Interviewer: The target is a nucleotidyl transferase AbiEii/AbiGii toxin family protein from Alphaproteobacteria, possibly one domain of it: MIPSQNIVEWSQTAPWAEQRQVEQDLIISRALVETFGDPLLASELRFRGGTALNKLHFPEPLRHSEDIDLVRTSAGAIGPILDRLRELLEPFLGPARFEQSKVAPKIRFLVPAEDGGEHPIRLKLEINTRERTAYDPVVMAPFAVENPWFSGASTIPTFSNDAGGALGEDARCESEIGD

The starting minibinder is: MELSDEELEELKEALEAILDELERLAKRSKDPDERRALFEIAEIVFDAVEAVMVEQARQRRRR

Predicted starting complex, target first:
Amino acid sequence: MIPSQNIVEWSQTAPWAEQRQVEQDLIISRALVETFGDPLLASELRFRGGTALNKLHFPEPLRHSEDIDLVRTSAGAIGPILDRLRELLEPFLGPARFEQSKVAPKIRFLVPAEDGGEHPIRLKLEINTRERTAYDPVVMAPFAVENPWFSGASTIPTFSNDAGGALGEDARCESEIGD
Amino acid sequence: MELSDEELEELKEALEAILDELERLAKRSKDPDERRALFEIAEIVFDAVEAVMVEQARQRRRR
């Protein structure tokens, strides 16, 4: 899917030990720009959890993260949000598969790995629909991807309290664990 | 595995079509127990898609 030279180029930005981790990091980064570049999704979703800490709050993240954890800021049908995510992400991730839940709908992808490994790269987006109270203000964080495969930028709404717990703090709430 | 590259792709496409139908049925269902059963079946089929993708990758290495 992604030319190997573009993954190698990305390792200058995301120097993970294994090429599949670099590939997954690039995929996640594009997914974030595409998602939060959309006016509907940017107004309705907030980005949180370990991946938000690694991408937005630390210049040198301590560990690789595989999931995108989101919070829905309003009540209402989740279908339009999920449909828009499908429209934006399927062109480069392949078929999206839903695990519908009243509490935390999930979207999963299986992406062939370019490292020659047998196992596909898994990507999961999870949307918490019950956490509507923000304890900290929304922070608008600039985020950009520069790569021959994809280049783009967006301003990502996130929560400032995720920055306070990056280095081994206990989980802030159950939604970050995918419960 | 004895399946050809084309046969594996056809199997993957069939499994993906089953996932599409399971999603459609789950969206229509008003019964929580039925929806749970449909998602459990979808998990099994999703794992089967992954297994086919593993075999596809293994065959590419052999060539």

Designer: All structures and binding outcomes here are computed predictions, not measurements.

Interviewer: The first variant combines R35→Y, V49→L, M53→W and A57→K in the binder's second helix. What happens?

Designer: Predicted affinity decreases. Originally, V49 rests on target L110, M53 on L110, P112 and P120, and A57 on E118, while R35 has no stable partner. The variant cannot be placed reliably. Larger side chains may crowd the interface, but no single substitution can be blamed.

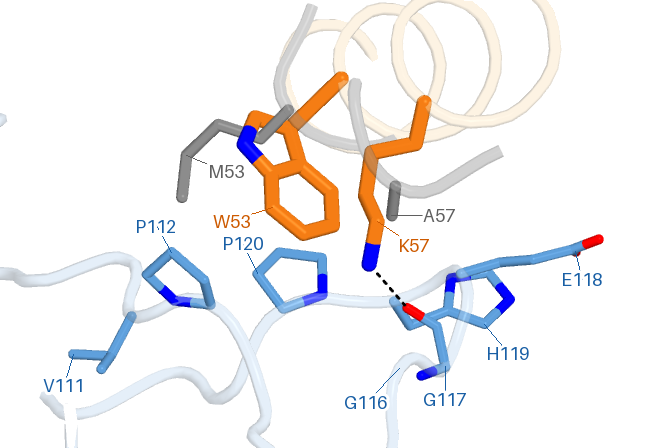
M53→W and A57→K near target P112, E118 and P120, with old side chains gray, new ones orange and target residues blue. In every panel, a dashed line is a polar contact in that particular model; the description keeps to bonds found in a majority of the models.

Interviewer: What about F39→D, in the same helix?

Designer: Predicted affinity increases, making this the current lead. Aspartate keeps phenylalanine's contacts with target E99 and Q100 and adds a hydrogen bond to the Q100 backbone. Binder A26 now meets Q100 too. A short polar side chain seems to suit this junction of strand and loop.

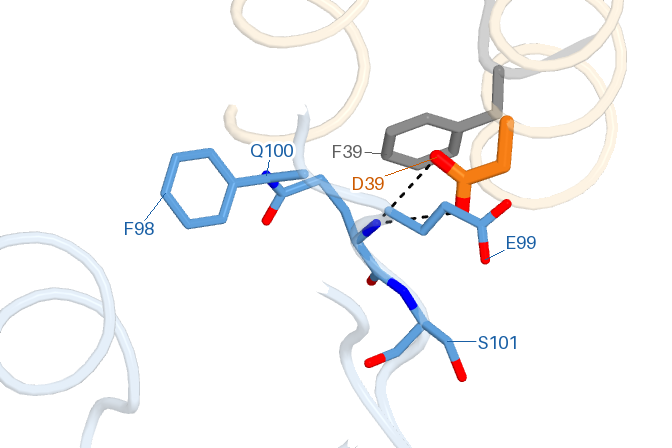
F39→D beside target E99 and Q100.

Interviewer: And F46→L, midway along that helix?

Designer: That lowers predicted affinity. F46 lies against target strand residues R97, R108 and L110, and with leucine the binding arrangement becomes uncertain. Leucine probably covers this surface less well than a flat ring.

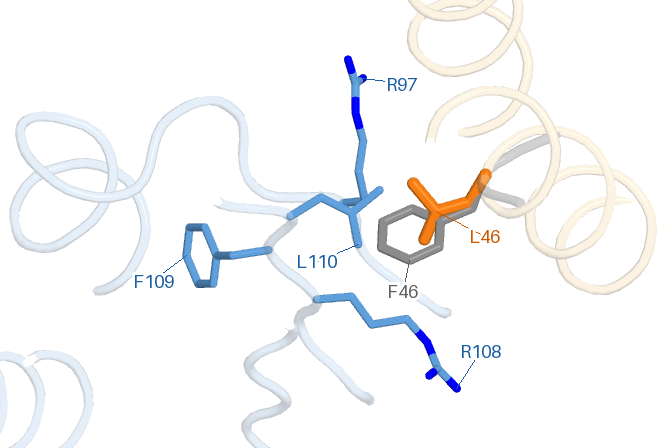
F46→L with target R97, R108 and L110.

Interviewer: How does F46→W compare?

Designer: Predicted affinity rises, and this becomes the current lead, retaining D39. Tryptophan keeps those contacts and reaches target F109, suggesting that a broader ring fits better. Elsewhere, binder E43 gains a salt bridge to target R97, the D39 backbone hydrogen-bonds to R97, and E16 meets P95. Binder L19 and D20 lose their hold on R97, and A26 eases away from Q100.

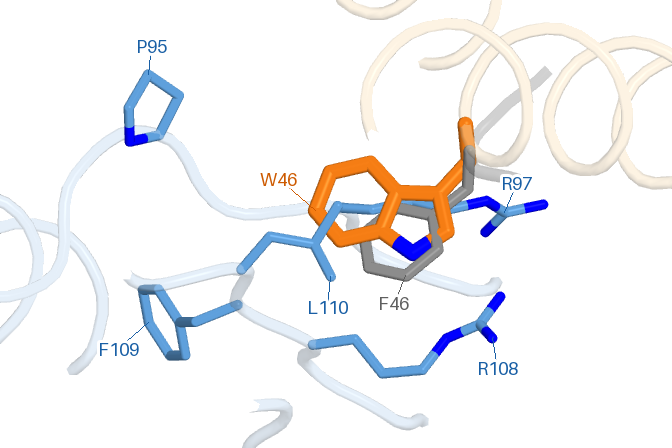
F46→W with target R97, R108, F109 and L110.

Interviewer: In the first helix, what does K27→V do?

Designer: Predicted affinity falls. K27 sits near the similarly charged target R86, while valine removes that charge and touches Q100. Both changes look helpful, so the contacts don't explain the decrease.

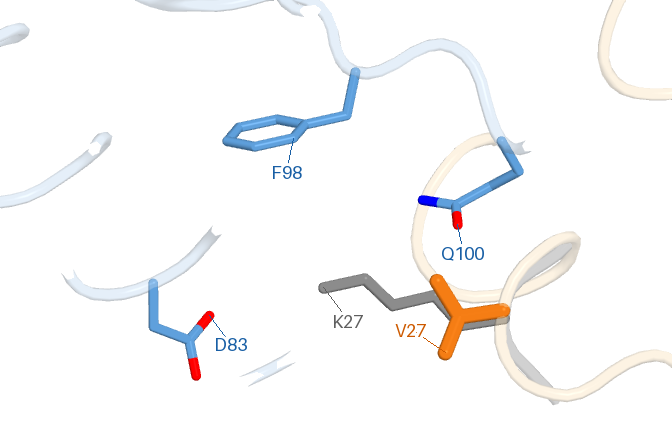
K27→V near target D83, F98 and Q100.

Interviewer: And E23→N, one turn earlier?

Designer: There is a large decrease in predicted affinity. E23 forms a salt bridge with R86 on a target helix and leans on F98. Asparagine keeps only the F98 contact. Binder K27 pairs with target D83, but that apparently cannot offset the lost bridge.

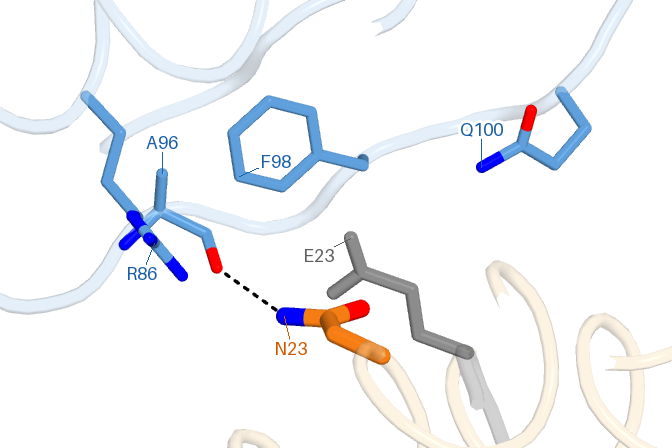
E23→N with target R86 and F98.

Interviewer: What about E23→L?

Designer: Predicted affinity drops steeply, and no dependable complex emerges. Leucine cannot pair with target R86 and presumably offers too little packing in exchange.

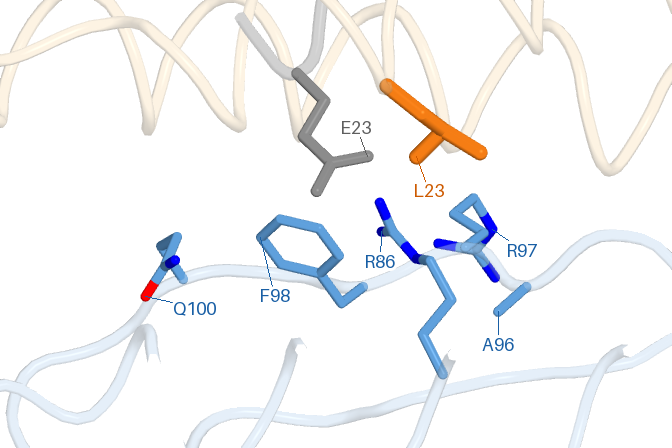
E23→L near target R86 and F98.

Interviewer: How does V54→S fare, in the second helix?

Designer: It sharply decreases predicted affinity. Valine nestles against target loop residues E118 and H119, whereas serine hydrogen-bonds to the E118 backbone. Binder M53 also reaches target V111, and K27 pairs with D83. Even so, nonpolar bulk against this loop appears to be worth more.

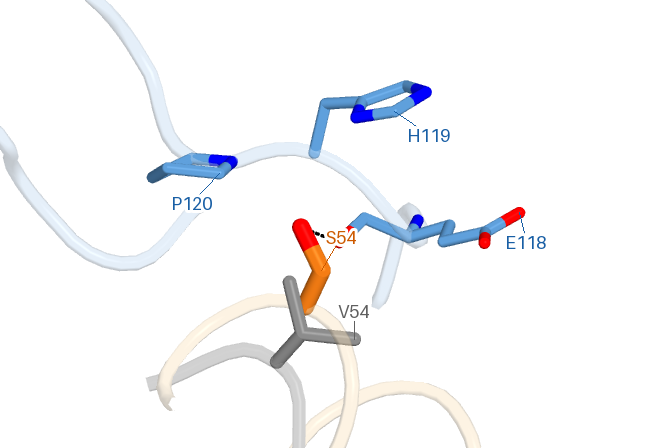
V54→S beside target E118, H119 and P120.

Interviewer: Back in the first helix, what about A26→K?

Designer: Predicted affinity goes down. Both alanine and lysine only graze target Q100, but the salt bridge from binder E23 to target R86 disappears. The cost may therefore be indirect.

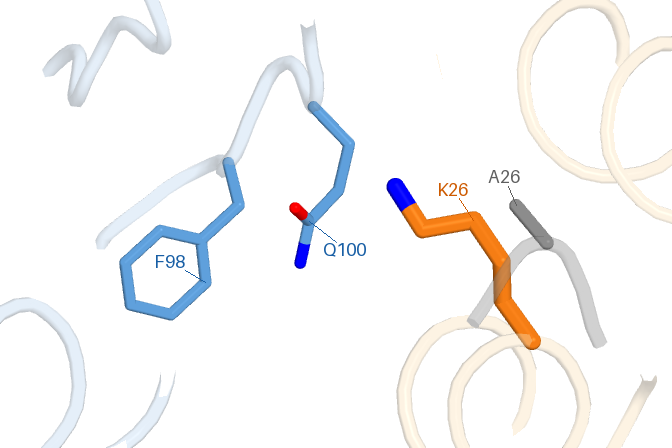
A26→K near target F98 and Q100.

Interviewer: And A42→V, in the second helix?

Designer: Predicted affinity decreases greatly. Alanine just brushes target R97, and with valine the binder has no convincing placement. A branched side chain may not fit here, and valine also favors helices less.

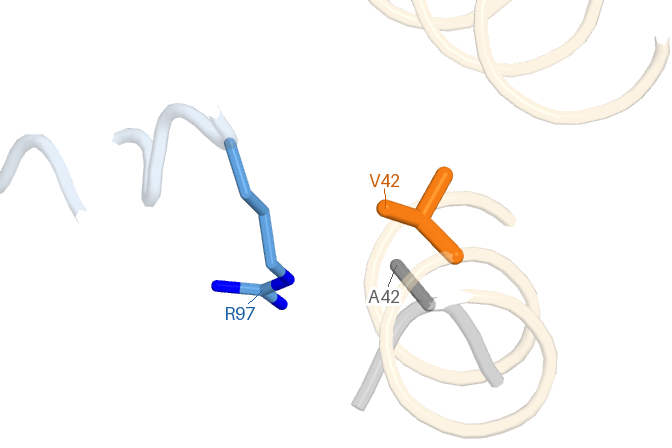
A42→V beside target R97.

Interviewer: What follows from D39→Q?

Designer: A large fall in predicted affinity. The hydrogen bond from the binder's backbone to target R97 is lost, and glutamine bonds to the Q100 backbone instead. Aspartate's shorter reach or negative charge may seat the helix better near R97.

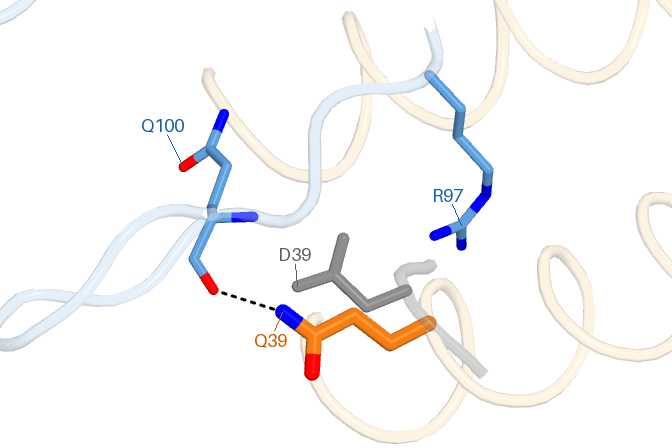
D39→Q with target R97 and Q100.

Interviewer: One turn along, what about E43→M?

Designer: Predicted affinity is much lower. E43 forms salt bridges with target R97 and R108, while methionine merely skims E99. These arginines seem to need an acidic partner.

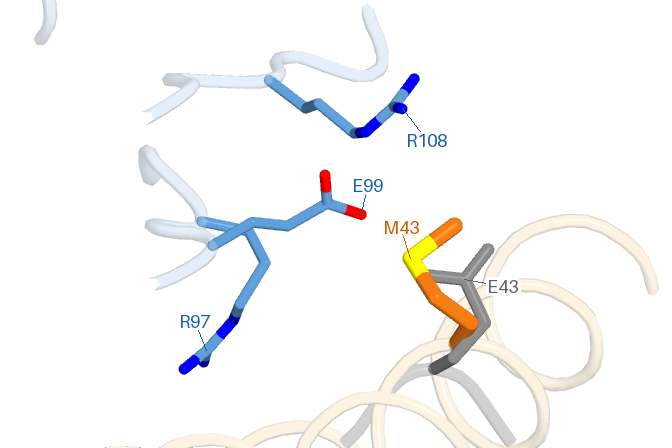
E43→M with target R97, E99 and R108.

Interviewer: And E50→Y, further along that helix?

Designer: This also cuts predicted affinity heavily. Glutamate lies against target L110 and P120 while pairing with R122. The tyrosine variant has no trustworthy pose, perhaps because it removes the charge and adds bulk.

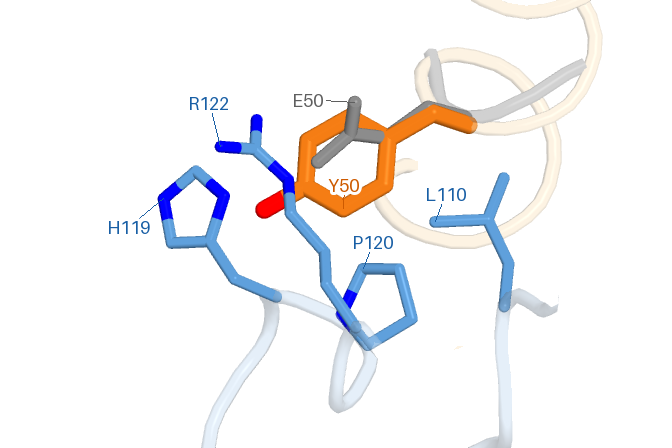
E50→Y near target L110, P120 and R122, with the variant overlaid on the earlier design's pose.

Interviewer: What happens with E16→Q and E23→T in the first helix, plus D39→Y and V49→A in the second?

Designer: Predicted affinity decreases sharply. In the current lead, E16 touches target P95, E23 pairs with R86, D39's backbone bonds to R97, and V49 grazes L110. The new contacts are too uncertain to read. Losing the acids at 23 and 39 could matter, but their effects cannot be separated from the rest.

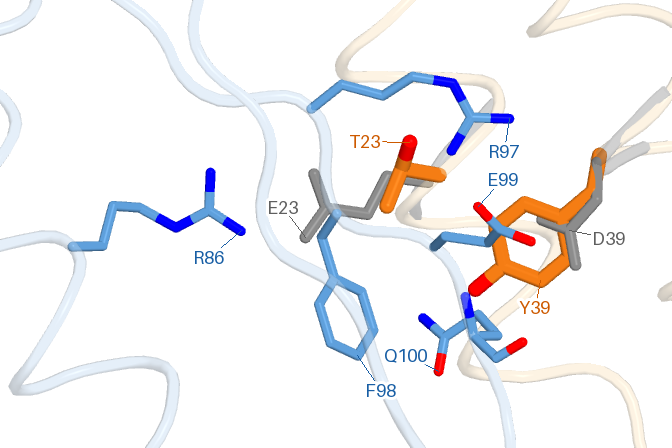
D39→Y and E23→T near target R86, R97 and Q100, with the variant overlaid on the earlier design's pose.

Interviewer: And E23→M and K27→R in the first helix, with E43→L and R58→H in the second?

Designer: Predicted affinity plunges, leaving the binder's position unresolved. The substitutions remove the side chains that form salt bridges from binder E23 to target R86, E43 to R97 and R108, and R58 to E118. Position 27 stays positive. The combined loss of charge pairing is a plausible cause.

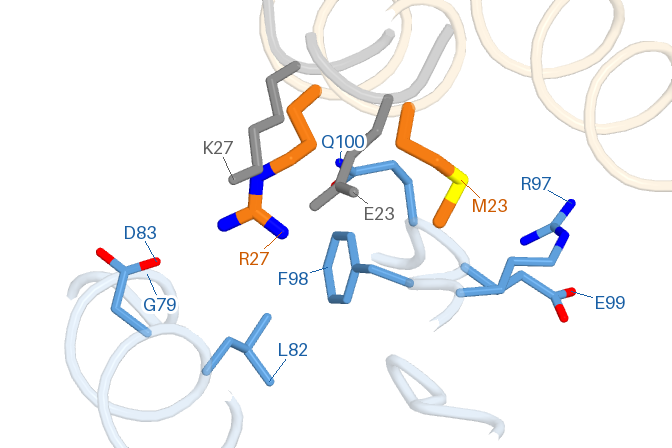
K27→R and E23→M near target D83, F98 and Q100, with the variant overlaid on the earlier design's pose.

Interviewer: What about E16→I, E23→Y and K27→V in the first helix, with V54→I in the second?

Designer: Predicted affinity increases greatly, and all four join D39 and W46 in the current lead. Y23 gives up the salt bridge to target R86 but spreads across F98, E99 and Q100. I16 keeps the P95 contact, and I54 keeps E118 and H119, both with more hydrophobic side chains. V27 removes a positive charge near R86 and brushes Q100, while binder L19 returns to R97.

Tyrosine may supply packing that asparagine and leucine cannot, but no substitution earns individual credit. Since K27→V alone lowers predicted affinity, it may depend on its companions or simply be carried by them.

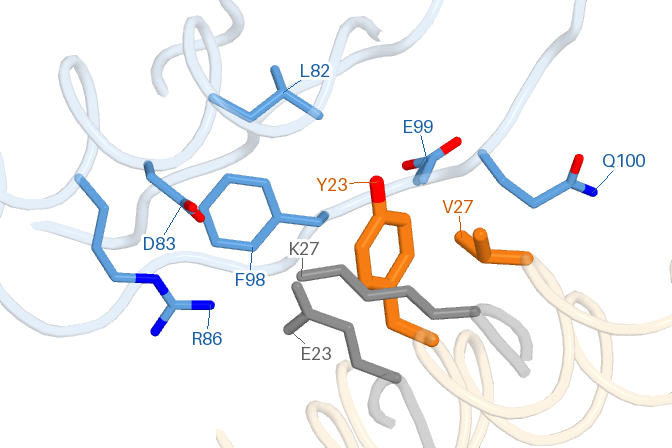
E23→Y and K27→V with target R86, F98, E99 and Q100.

Interviewer: And L19→N, in the first helix?

Designer: Predicted affinity is essentially unchanged, so the current lead keeps leucine. Both side chains touch target R97, while binder W46 trades R108 and F109 for A96. Position 19 seems to tolerate a polar residue of similar size.

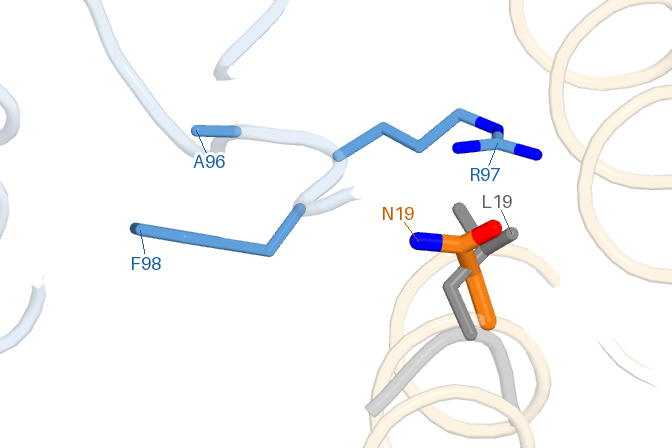
L19→N near target A96, R97 and F98.

Interviewer: Which design is best overall?

Designer: The one carrying E16→I, E23→Y, K27→V, F39→D, F46→W and V54→I. Its predicted affinity is far above the starting design's, and its interface is modelled with confidence. The sequence is: MELSDEELEELKEALIAILDELYRLAVRSKDPDERRALDEIAEIVWDAVEAVMIEQARQRRRR

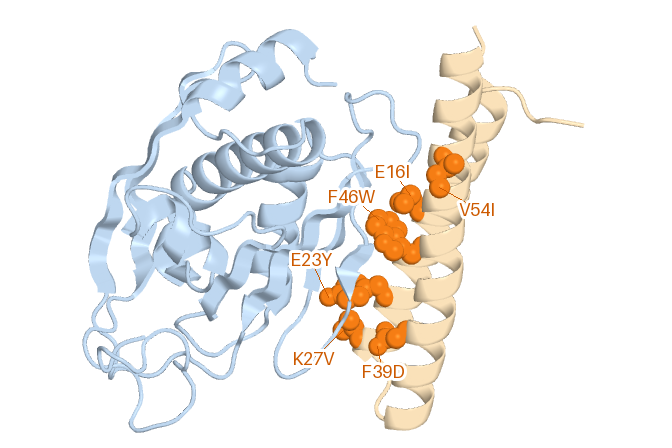
The final complex, with the target pale blue, the binder pale orange and side chains that differ from the start as orange spheres.

Interviewer: What does this target want from a binder?

Designer: The predictions favor a broad aromatic at binder position 46, lying across target R97 and R108 through L110, with acidic residues around it. D39 sits by R97 and Q100, E43 pairs with R97 and R108, and E50 pairs with R122. Against the target loop from P112 to P120, they favor nonpolar packing from position 54, alongside M53, with R61 pairing with E118.

In the first helix, they favor I16, Y23 and V27, supported only as a set with I54. There, Y23 covers target F98 through Q100, and binder D20 supplies the salt bridge to R86.

They argue against shrinking 46, replacing the acids at 39, 43 or 50, enlarging the alanines at 26 or 42, putting serine at 54, or giving up E23 without compensating contacts.